# Side-chain requirements of a minibinder against 2-hydroxychromene-2-carboxylate isomerase

The binder covered a largely helical surface of 2-hydroxychromene-2-carboxylate isomerase from Betaproteobacteria, where alanines and a leucine lay among charged side chains. All structures and binding outcomes described here were predicted by a computer model, and none was measured.

Target sequence: MSAPIDFYFDFASPYGYIAAQSIDELAARHGRAVNWHAIVLDANFQSLERIRIPNSVMRSEYILRDVQRLATYMDVPYKAPSSLGLHTDQAAKIFHALKDRDPALGRRFAQAVFRAYFVEDRNIAQDEVLQEIGRALGIEAEEWRALGHEGAARARLKAEIDLAEARGVFGSPFFIVEGERFWGNDRLPQLERWLAQGPY

Starting minibinder, 76 residues: MTLREALKKHFGIDLDKLSPALQRFIEEAVKENGGDGFDAEVEDAYAAYIALALQYYKNDSPEVARLLIKIFLKSR

A model of the two together, with the target as the first chain:
């Protein structure tokens, strides 16, 4: 079995949301599985963000328009969220707890969180929003209270982020396959060629 | 809490059901952290790193598993 693609995303990233709509199908066309990894790009990746030119108003205005244009181009529903700068660590902790038990359930949760934020304009930093998503997926209330246990869940997320940083992940969406790194939706054609034809 | 207890309680991992190769990986990780065997007491944080490392080891990526252990040991 060929090595899986490691897909890194932050729930706050609209580009991560857009990639999430296509990466599994792209991988399946080439017989590859995809491992989904939630990361948090704010304070824990501050060193990675410092390698970028600081955002200006003009750059921010471009990105807001670019996301909408890319979503339309990819035929992905998208509504710019009214709440920005959200802390996504709780969603990430819950995602990993679910993924460790059942990867398919983890993916359904991640897609529901993405939809809640980028389609329904809901505040995914709110525990009540995440609870409603869990209930809709059939997660019982007692099981829900066990998810995201602070000590172990925090350590589990930190391990993911530490490993991602050590592997050179600095943005979202980010893909690693066979040690090769691809950053962004605009690299998906290059990733697909790598899967089809091997390293280049 | 012992590594055995932490892995079972927090991550649903029963050490005694793991392959001998995975058990040896864990024993080596415990020894590198200054402990001995599966009943050594460990931080919950290290148990989380070991649990994640086991996922990579099981998926034929032992080098990534070892990298994760090294990251923890260098950070303490």

Helices 1, 3 and 4 of the binder faced the target. Each mutant was made from the best design up to that point, called the current lead, and compared with it.

## 1. L52K

Binder Leu52, in helix 3, rested against target Ala159 and Glu160. Replacing it with lysine was predicted to destabilize the complex severely. The model could no longer place the binder reliably, probably because a charge was poorly accommodated against the nonpolar Ala159, even with a glutamate nearby.

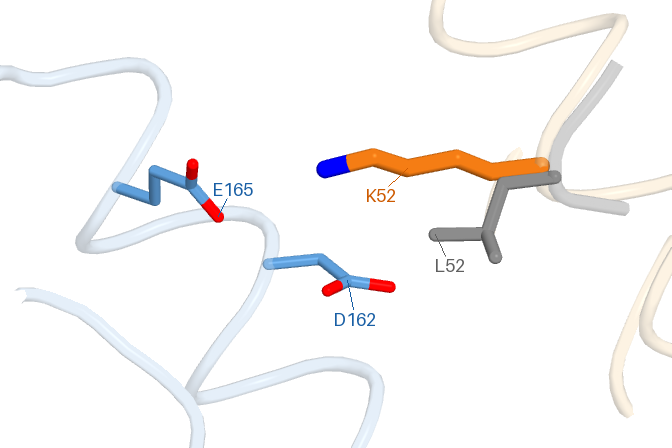
L52K with target Asp162 and Glu165, the earlier binder superimposed on the new pose; in close-ups, the old side chain is gray, the new one orange and target residues blue. Only one of the repeated predictions is pictured each time, with dashes for its possible hydrogen bonds; some don't hold up in repeat predictions, and the text doesn't count them.

## 2. F11L and Y49H

Two binder aromatics were edited: Phe11 in helix 1, which lay against target Arg156, and Tyr49 in helix 3, which contacted target Ala159 and Asp162 and hydrogen-bonded to the latter. By the model, this mutant was far less likely to bind. No dependable pose emerged. Both replacements were smaller and may have fallen short of their partners, but their effects could not be separated.

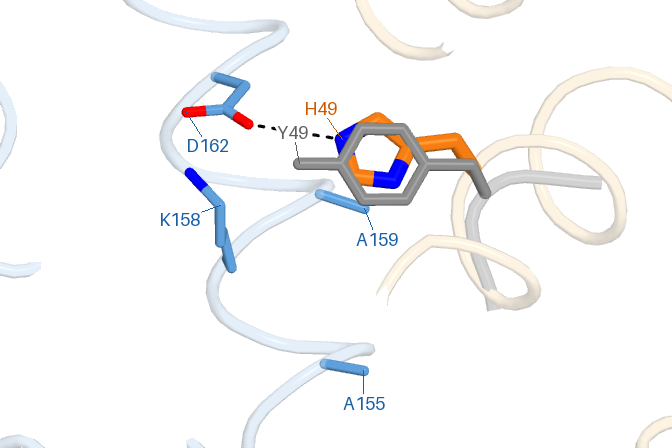
Y49H with target Ala155, Lys158, Ala159 and Asp162.

## 3. I71N

Asparagine replaced Ile71 of binder helix 4, which touched target Asp162, Leu163 and Ala166. A large destabilization was predicted, and the binder's position became uncertain. A polar amide was presumably a poor substitute for branched hydrocarbon over the leucine and alanine.

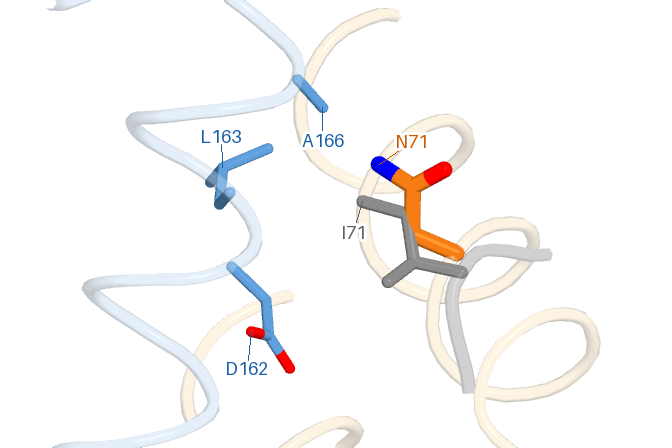
I71N with target Asp162, Leu163 and Ala166.

## 4. Y56H

Binder Tyr56, which leaned on target Leu163 from helix 3, became histidine. The edit was predicted to stabilize the complex, and the mutant became the current lead. His56 kept the leucine contact, while binder Asp44 gained contacts with target Gly151 and Ala152, including a hydrogen bond to the Ala152 backbone. The smaller ring may have let the helix settle more closely along its length.

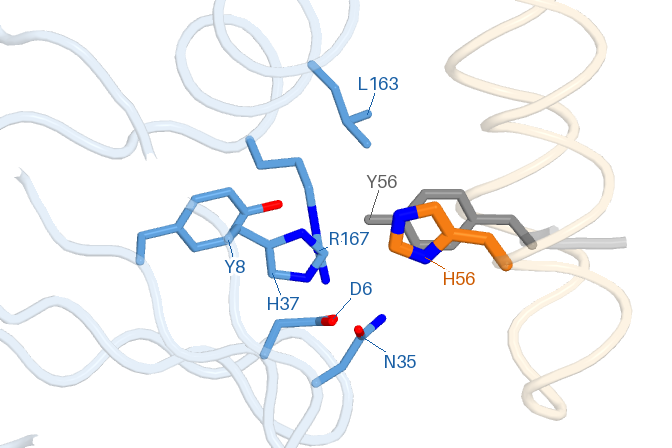
Y56H with target Asp6, Tyr8, Asn35, His37, Leu163 and Arg167.

## 5. Y49E and L52V

Both edits fell in binder helix 3, where Tyr49 met target Ala159 and Asp162, and Leu52 met target Ala159 and Glu160. The model rated the mutant much less likely to bind and found no convincing arrangement for it. Glutamate may have repelled Asp162, and the shorter valine may have left a gap over Ala159; either could have been responsible.

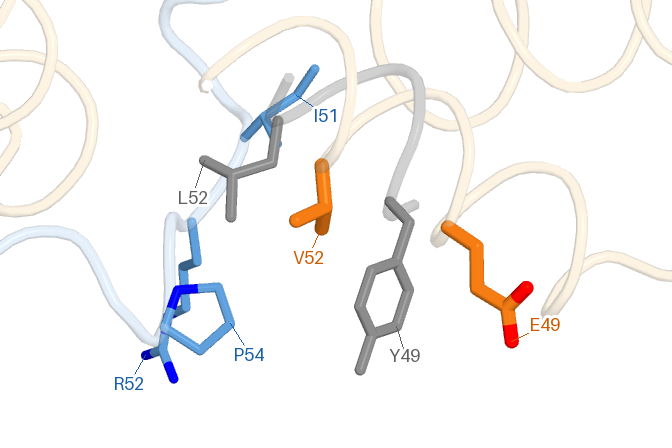
L52V and Y49E with target Ile51, Arg52 and Pro54, the earlier binder superimposed on the new pose.

## 6. H56F and I71K

Binder His56, on target Leu163, became phenylalanine, and binder Ile71, spanning target Asp162, Leu163 and Ala166, became lysine. Together they were predicted to destabilize the complex greatly.

Phe56 touched target His37 and Leu163, but Lys71 retained only Ala166. Elsewhere, binder Leu52 reached Leu163, and binder Phe72 packed against Asp162 while Tyr49 ceased to. The loss of nonpolar coverage at position 71 seemed the likelier cause, although neither edit was tested alone.

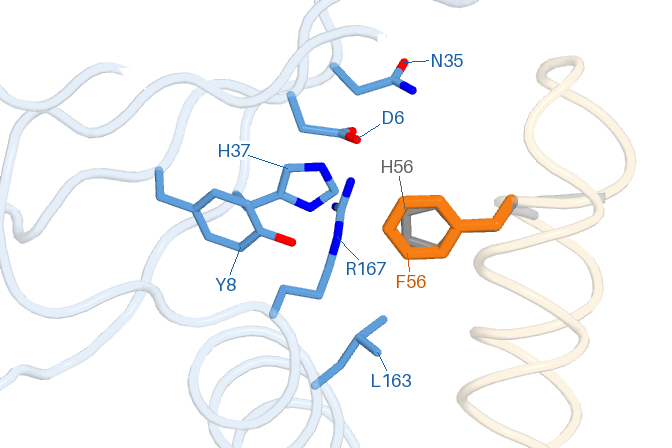
H56F with target Asp6, Tyr8, Asn35, His37, Leu163 and Arg167.

## 7. A45G

Ala45 in binder helix 3 only grazed target Ala155. With glycine there, binding was far less likely by the model, and the pose was unresolved. So slight a contact hardly explained the result; more plausibly, the flexibility of glycine weakened a helix that carried much of the interface.

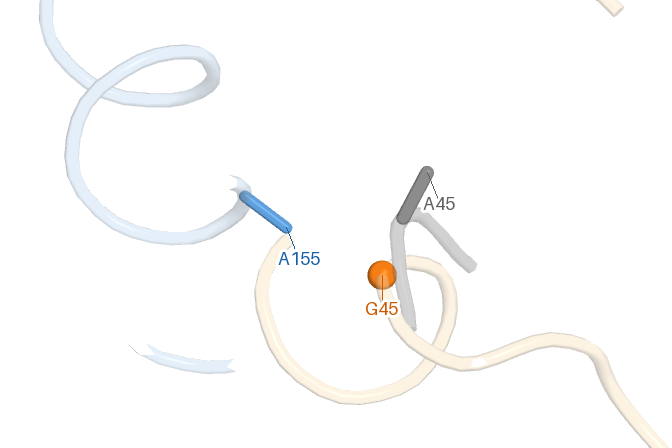
A45G with target Ala155.

## 8. F11H and Q55E

Binder Phe11 lay against target Arg156, while Gln55 in binder helix 3 hydrogen-bonded to target Asp100 and Arg156. Changing them to histidine and glutamate made binding more likely, according to the model, and both edits joined Y56H in the current lead.

His11 kept the arginine contact and added a hydrogen bond to Asp100. Glu55 formed salt bridges with target Lys99 and Arg156 and a hydrogen bond with target Asn35, and binder Leu52 gained contact with target Leu163. These interactions apparently outweighed the proximity of Glu55 to the target's acidic Asp100 and Glu160, though neither edit could be credited individually.

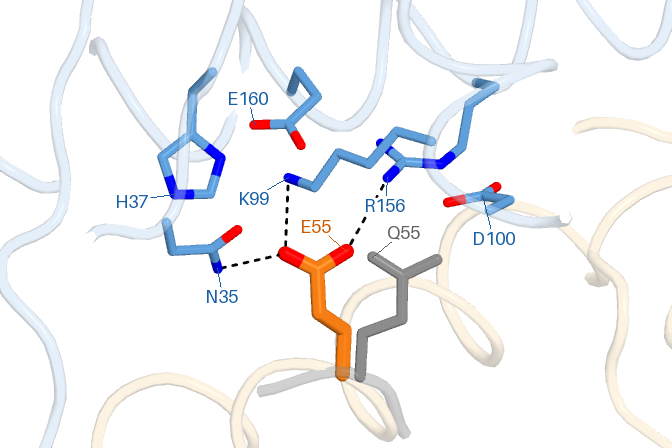
Q55E with target Asn35, His37, Lys99, Asp100, Arg156 and Glu160.

## 9. I71N

Binder Ile71 still touched target Asp162, Leu163 and Ala166 when asparagine was introduced into this newer background. The edit was predicted to destabilize the complex, though less severely than before. Asn71 merely brushed Ala166, and binder Tyr49 lost its packing against Asp162. Binder Phe72 came into contact with Asp162 and Ala166, but seemingly could not make up for the missing isoleucine.

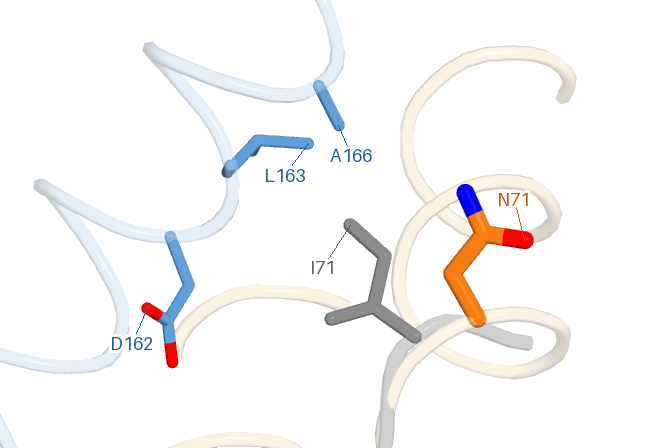
I71N with target Asp162, Leu163 and Ala166.

## 10. V64E and L67V

In binder helix 4, Val64 contacted target Leu163 and Arg167, and Leu67 also touched Leu163. Their replacement by glutamate and valine left the mutant much less likely to bind, by the model.

Glu64 made a salt bridge with Arg167 but left Leu163, which Val67 still reached. Binder Ile71 lost target Leu163 and Ala166, and binder Tyr49 no longer packed against target Asp162. The new ion pair probably could not repay the wider loss of packing that accompanied the two edits.

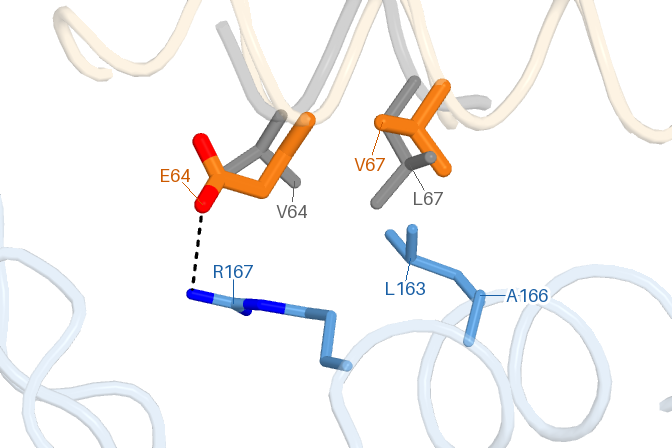
V64E and L67V with target Leu163, Ala166 and Arg167.

## 11. H56K

Lysine took the place of binder His56, a neighbor of target Leu163. The prediction was a strongly destabilized complex with no well-defined pose. Since tyrosine and histidine had both been accommodated, the site may have preferred a ring to a flexible cation, particularly near target Arg167.

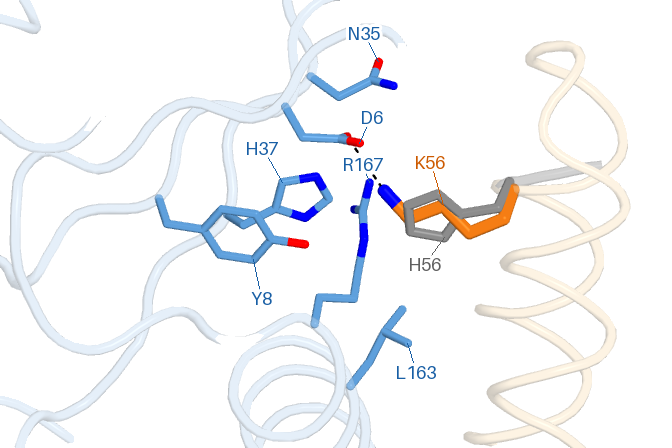
H56K with target Asp6, Tyr8, Asn35, His37, Leu163 and Arg167.

## 12. Y49R

Binder Tyr49, which covered target Ala159 and hydrogen-bonded to target Asp162, was changed to arginine. The model judged binding far less likely and could not settle on a placement. Although arginine can pair with aspartate, it probably lacked the ring's fit over Ala159, and nearby target Lys158 may have repelled it.

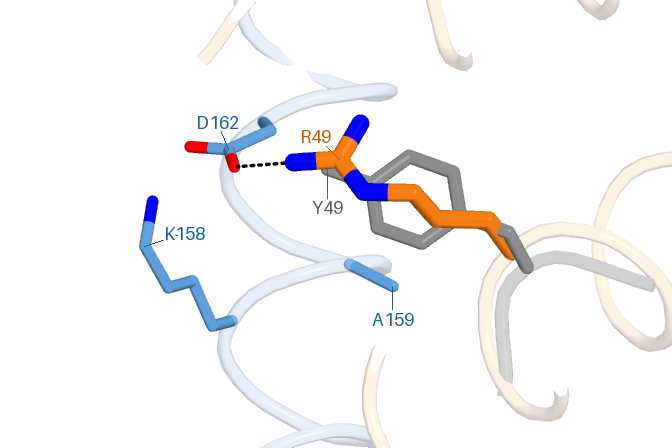
Y49R with target Lys158, Ala159 and Asp162.

## 13. H10N and D44R

His10 in binder helix 1 touched target Ala152 and hydrogen-bonded to target Glu150 and, through the backbone, Arg101. Asp44 in binder helix 3 sat against target Gly151 and Ala152, bonding to the latter's backbone. Substituting asparagine and arginine was predicted to destabilize the complex sharply, and no trustworthy contacts could be assigned. Arginine could not have accepted a hydrogen bond as aspartate can, but losing the histidine may also have mattered.

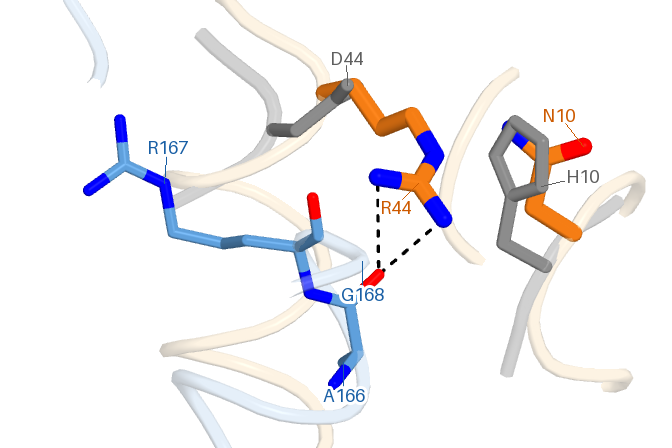
D44R and H10N with target Ala166, Arg167 and Gly168, the earlier binder superimposed on the new pose.

## 14. S61D

Ser61, in the loop between binder helices 3 and 4, made marginal contact with target Ala3. Aspartate at this position was predicted to stabilize the complex and was carried into the current lead. The contacts did not explain the gain, since Asp61 lay near target Asp6, a like charge. Aspartate often steadies the start of a helix, but such a role here remained conjecture.

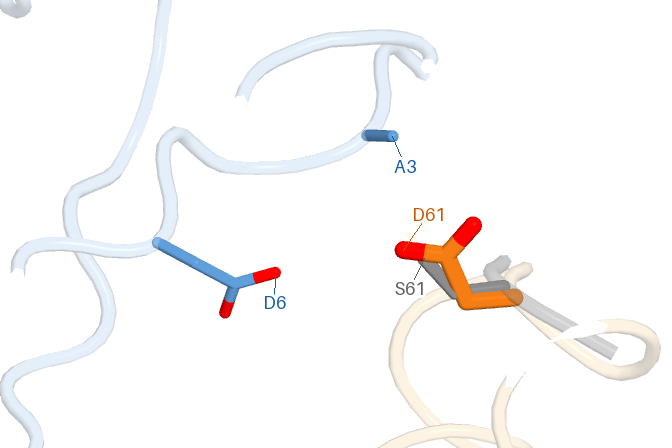
S61D with target Ala3 and Asp6.

## 15. L52Y

Binder Leu52, now nestled among target Ala159, Glu160 and Leu163, was enlarged to tyrosine. Binding became far less likely in the model, which gave no reliable pose. Taken with the lysine mutant and, more tentatively, the valine double mutant, this suggested a site suited to both the size and the nonpolar character of leucine.

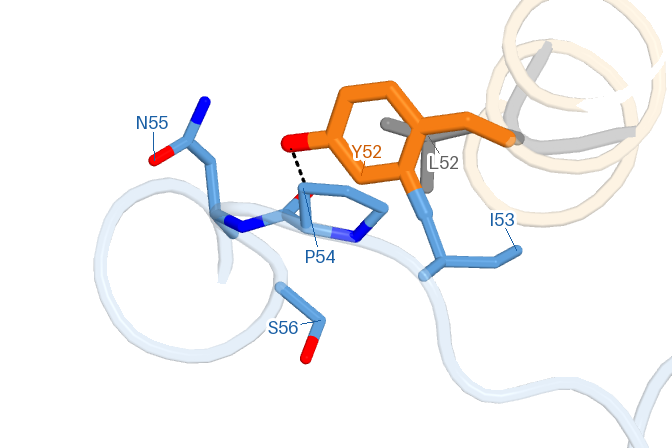
L52Y with target Ile53, Pro54, Asn55 and Ser56, the earlier binder superimposed on the new pose.

## 16. A51D

Ala51 in binder helix 3 had no persistent contact with the target. For its aspartate mutant, the model predicted a greatly destabilized complex and left the binder's placement in doubt. No lost contact at this position accounted for that; the charge may instead have disturbed the binder's own fold.

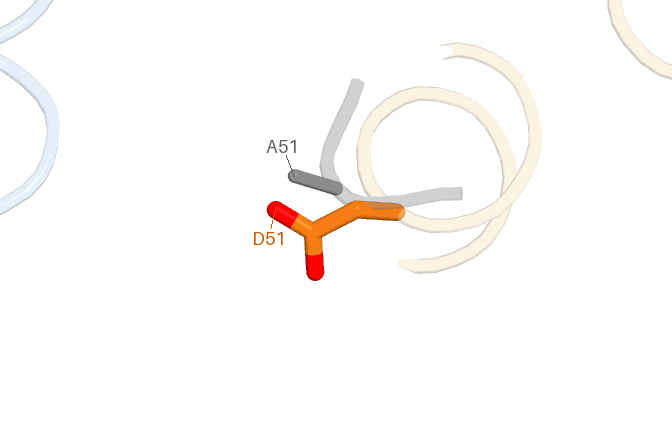
A51D, with no target residue near enough to be drawn.

## 17. K31R

Lys31 in binder helix 2, which made no lasting target contact, became arginine. By the model, the mutant was about as likely to bind as the current lead, and the edit was not kept. Arg31 did not engage the target either, consistent with a conservative exchange away from the interface.

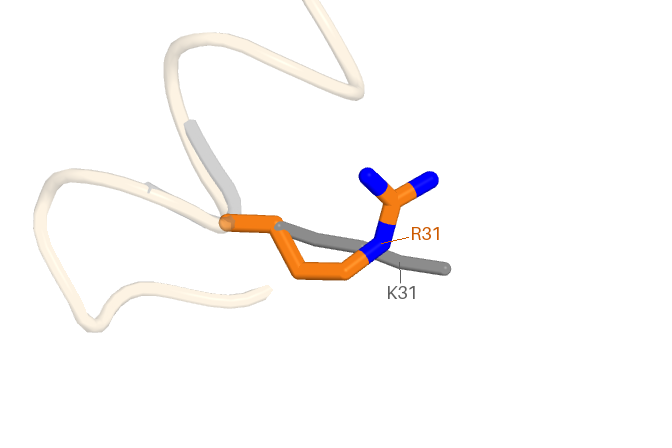
K31R, with no target residue within drawing distance.

## The final design and what the predictions favored

The best design was mutant 14, which carried F11H, Q55E, Y56H and S61D. The model placed it confidently and rated it far more likely to bind than the starting design.

Final sequence: MTLREALKKHHGIDLDKLSPALQRFIEEAVKENGGDGFDAEVEDAYAAYIALALEHYKNDDPEVARLLIKIFLKSR

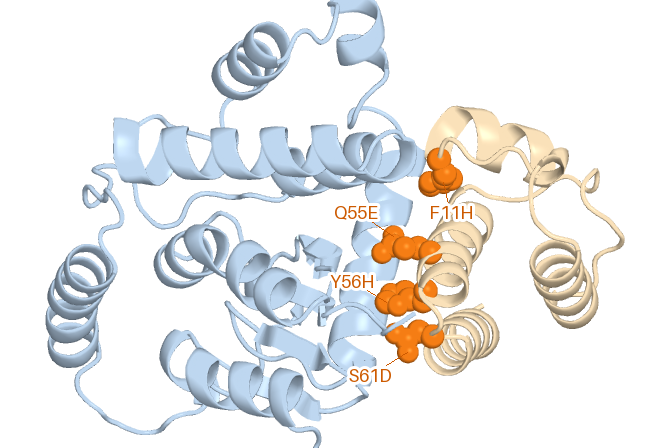
The final complex, with the target pale blue, the binder pale orange and the side chains that differ from the start as orange spheres.

The predictions favored nonpolar coverage of the target helix bearing Ala159, Leu163 and Ala166. On the binder, this meant leucine at 52, a tyrosine at 49 that also hydrogen-bonded to target Asp162, and a hydrophobic residue such as isoleucine at 71. Binder Val64, Leu67 and Leu68 surrounded Leu163, together with a ring at 56, where histidine was preferred to tyrosine.

Around this center, the model favored polar partners. Binder His11 and Glu55, introduced only as a pair, engaged target Asn35, Lys99, Asp100 and Arg156 between them, while binder His10 and Asp44 held the edge near target Ala152. Aspartate at binder position 61 was also favored, for unclear reasons.

The predictions argued against charged or polar replacements in the central packing, even when a salt bridge formed, and against a bulky ring at 52. They also disfavored glycine at 45 and aspartate at 51, where alanines with little or no target contact probably supported the binder helix that presented the key side chains.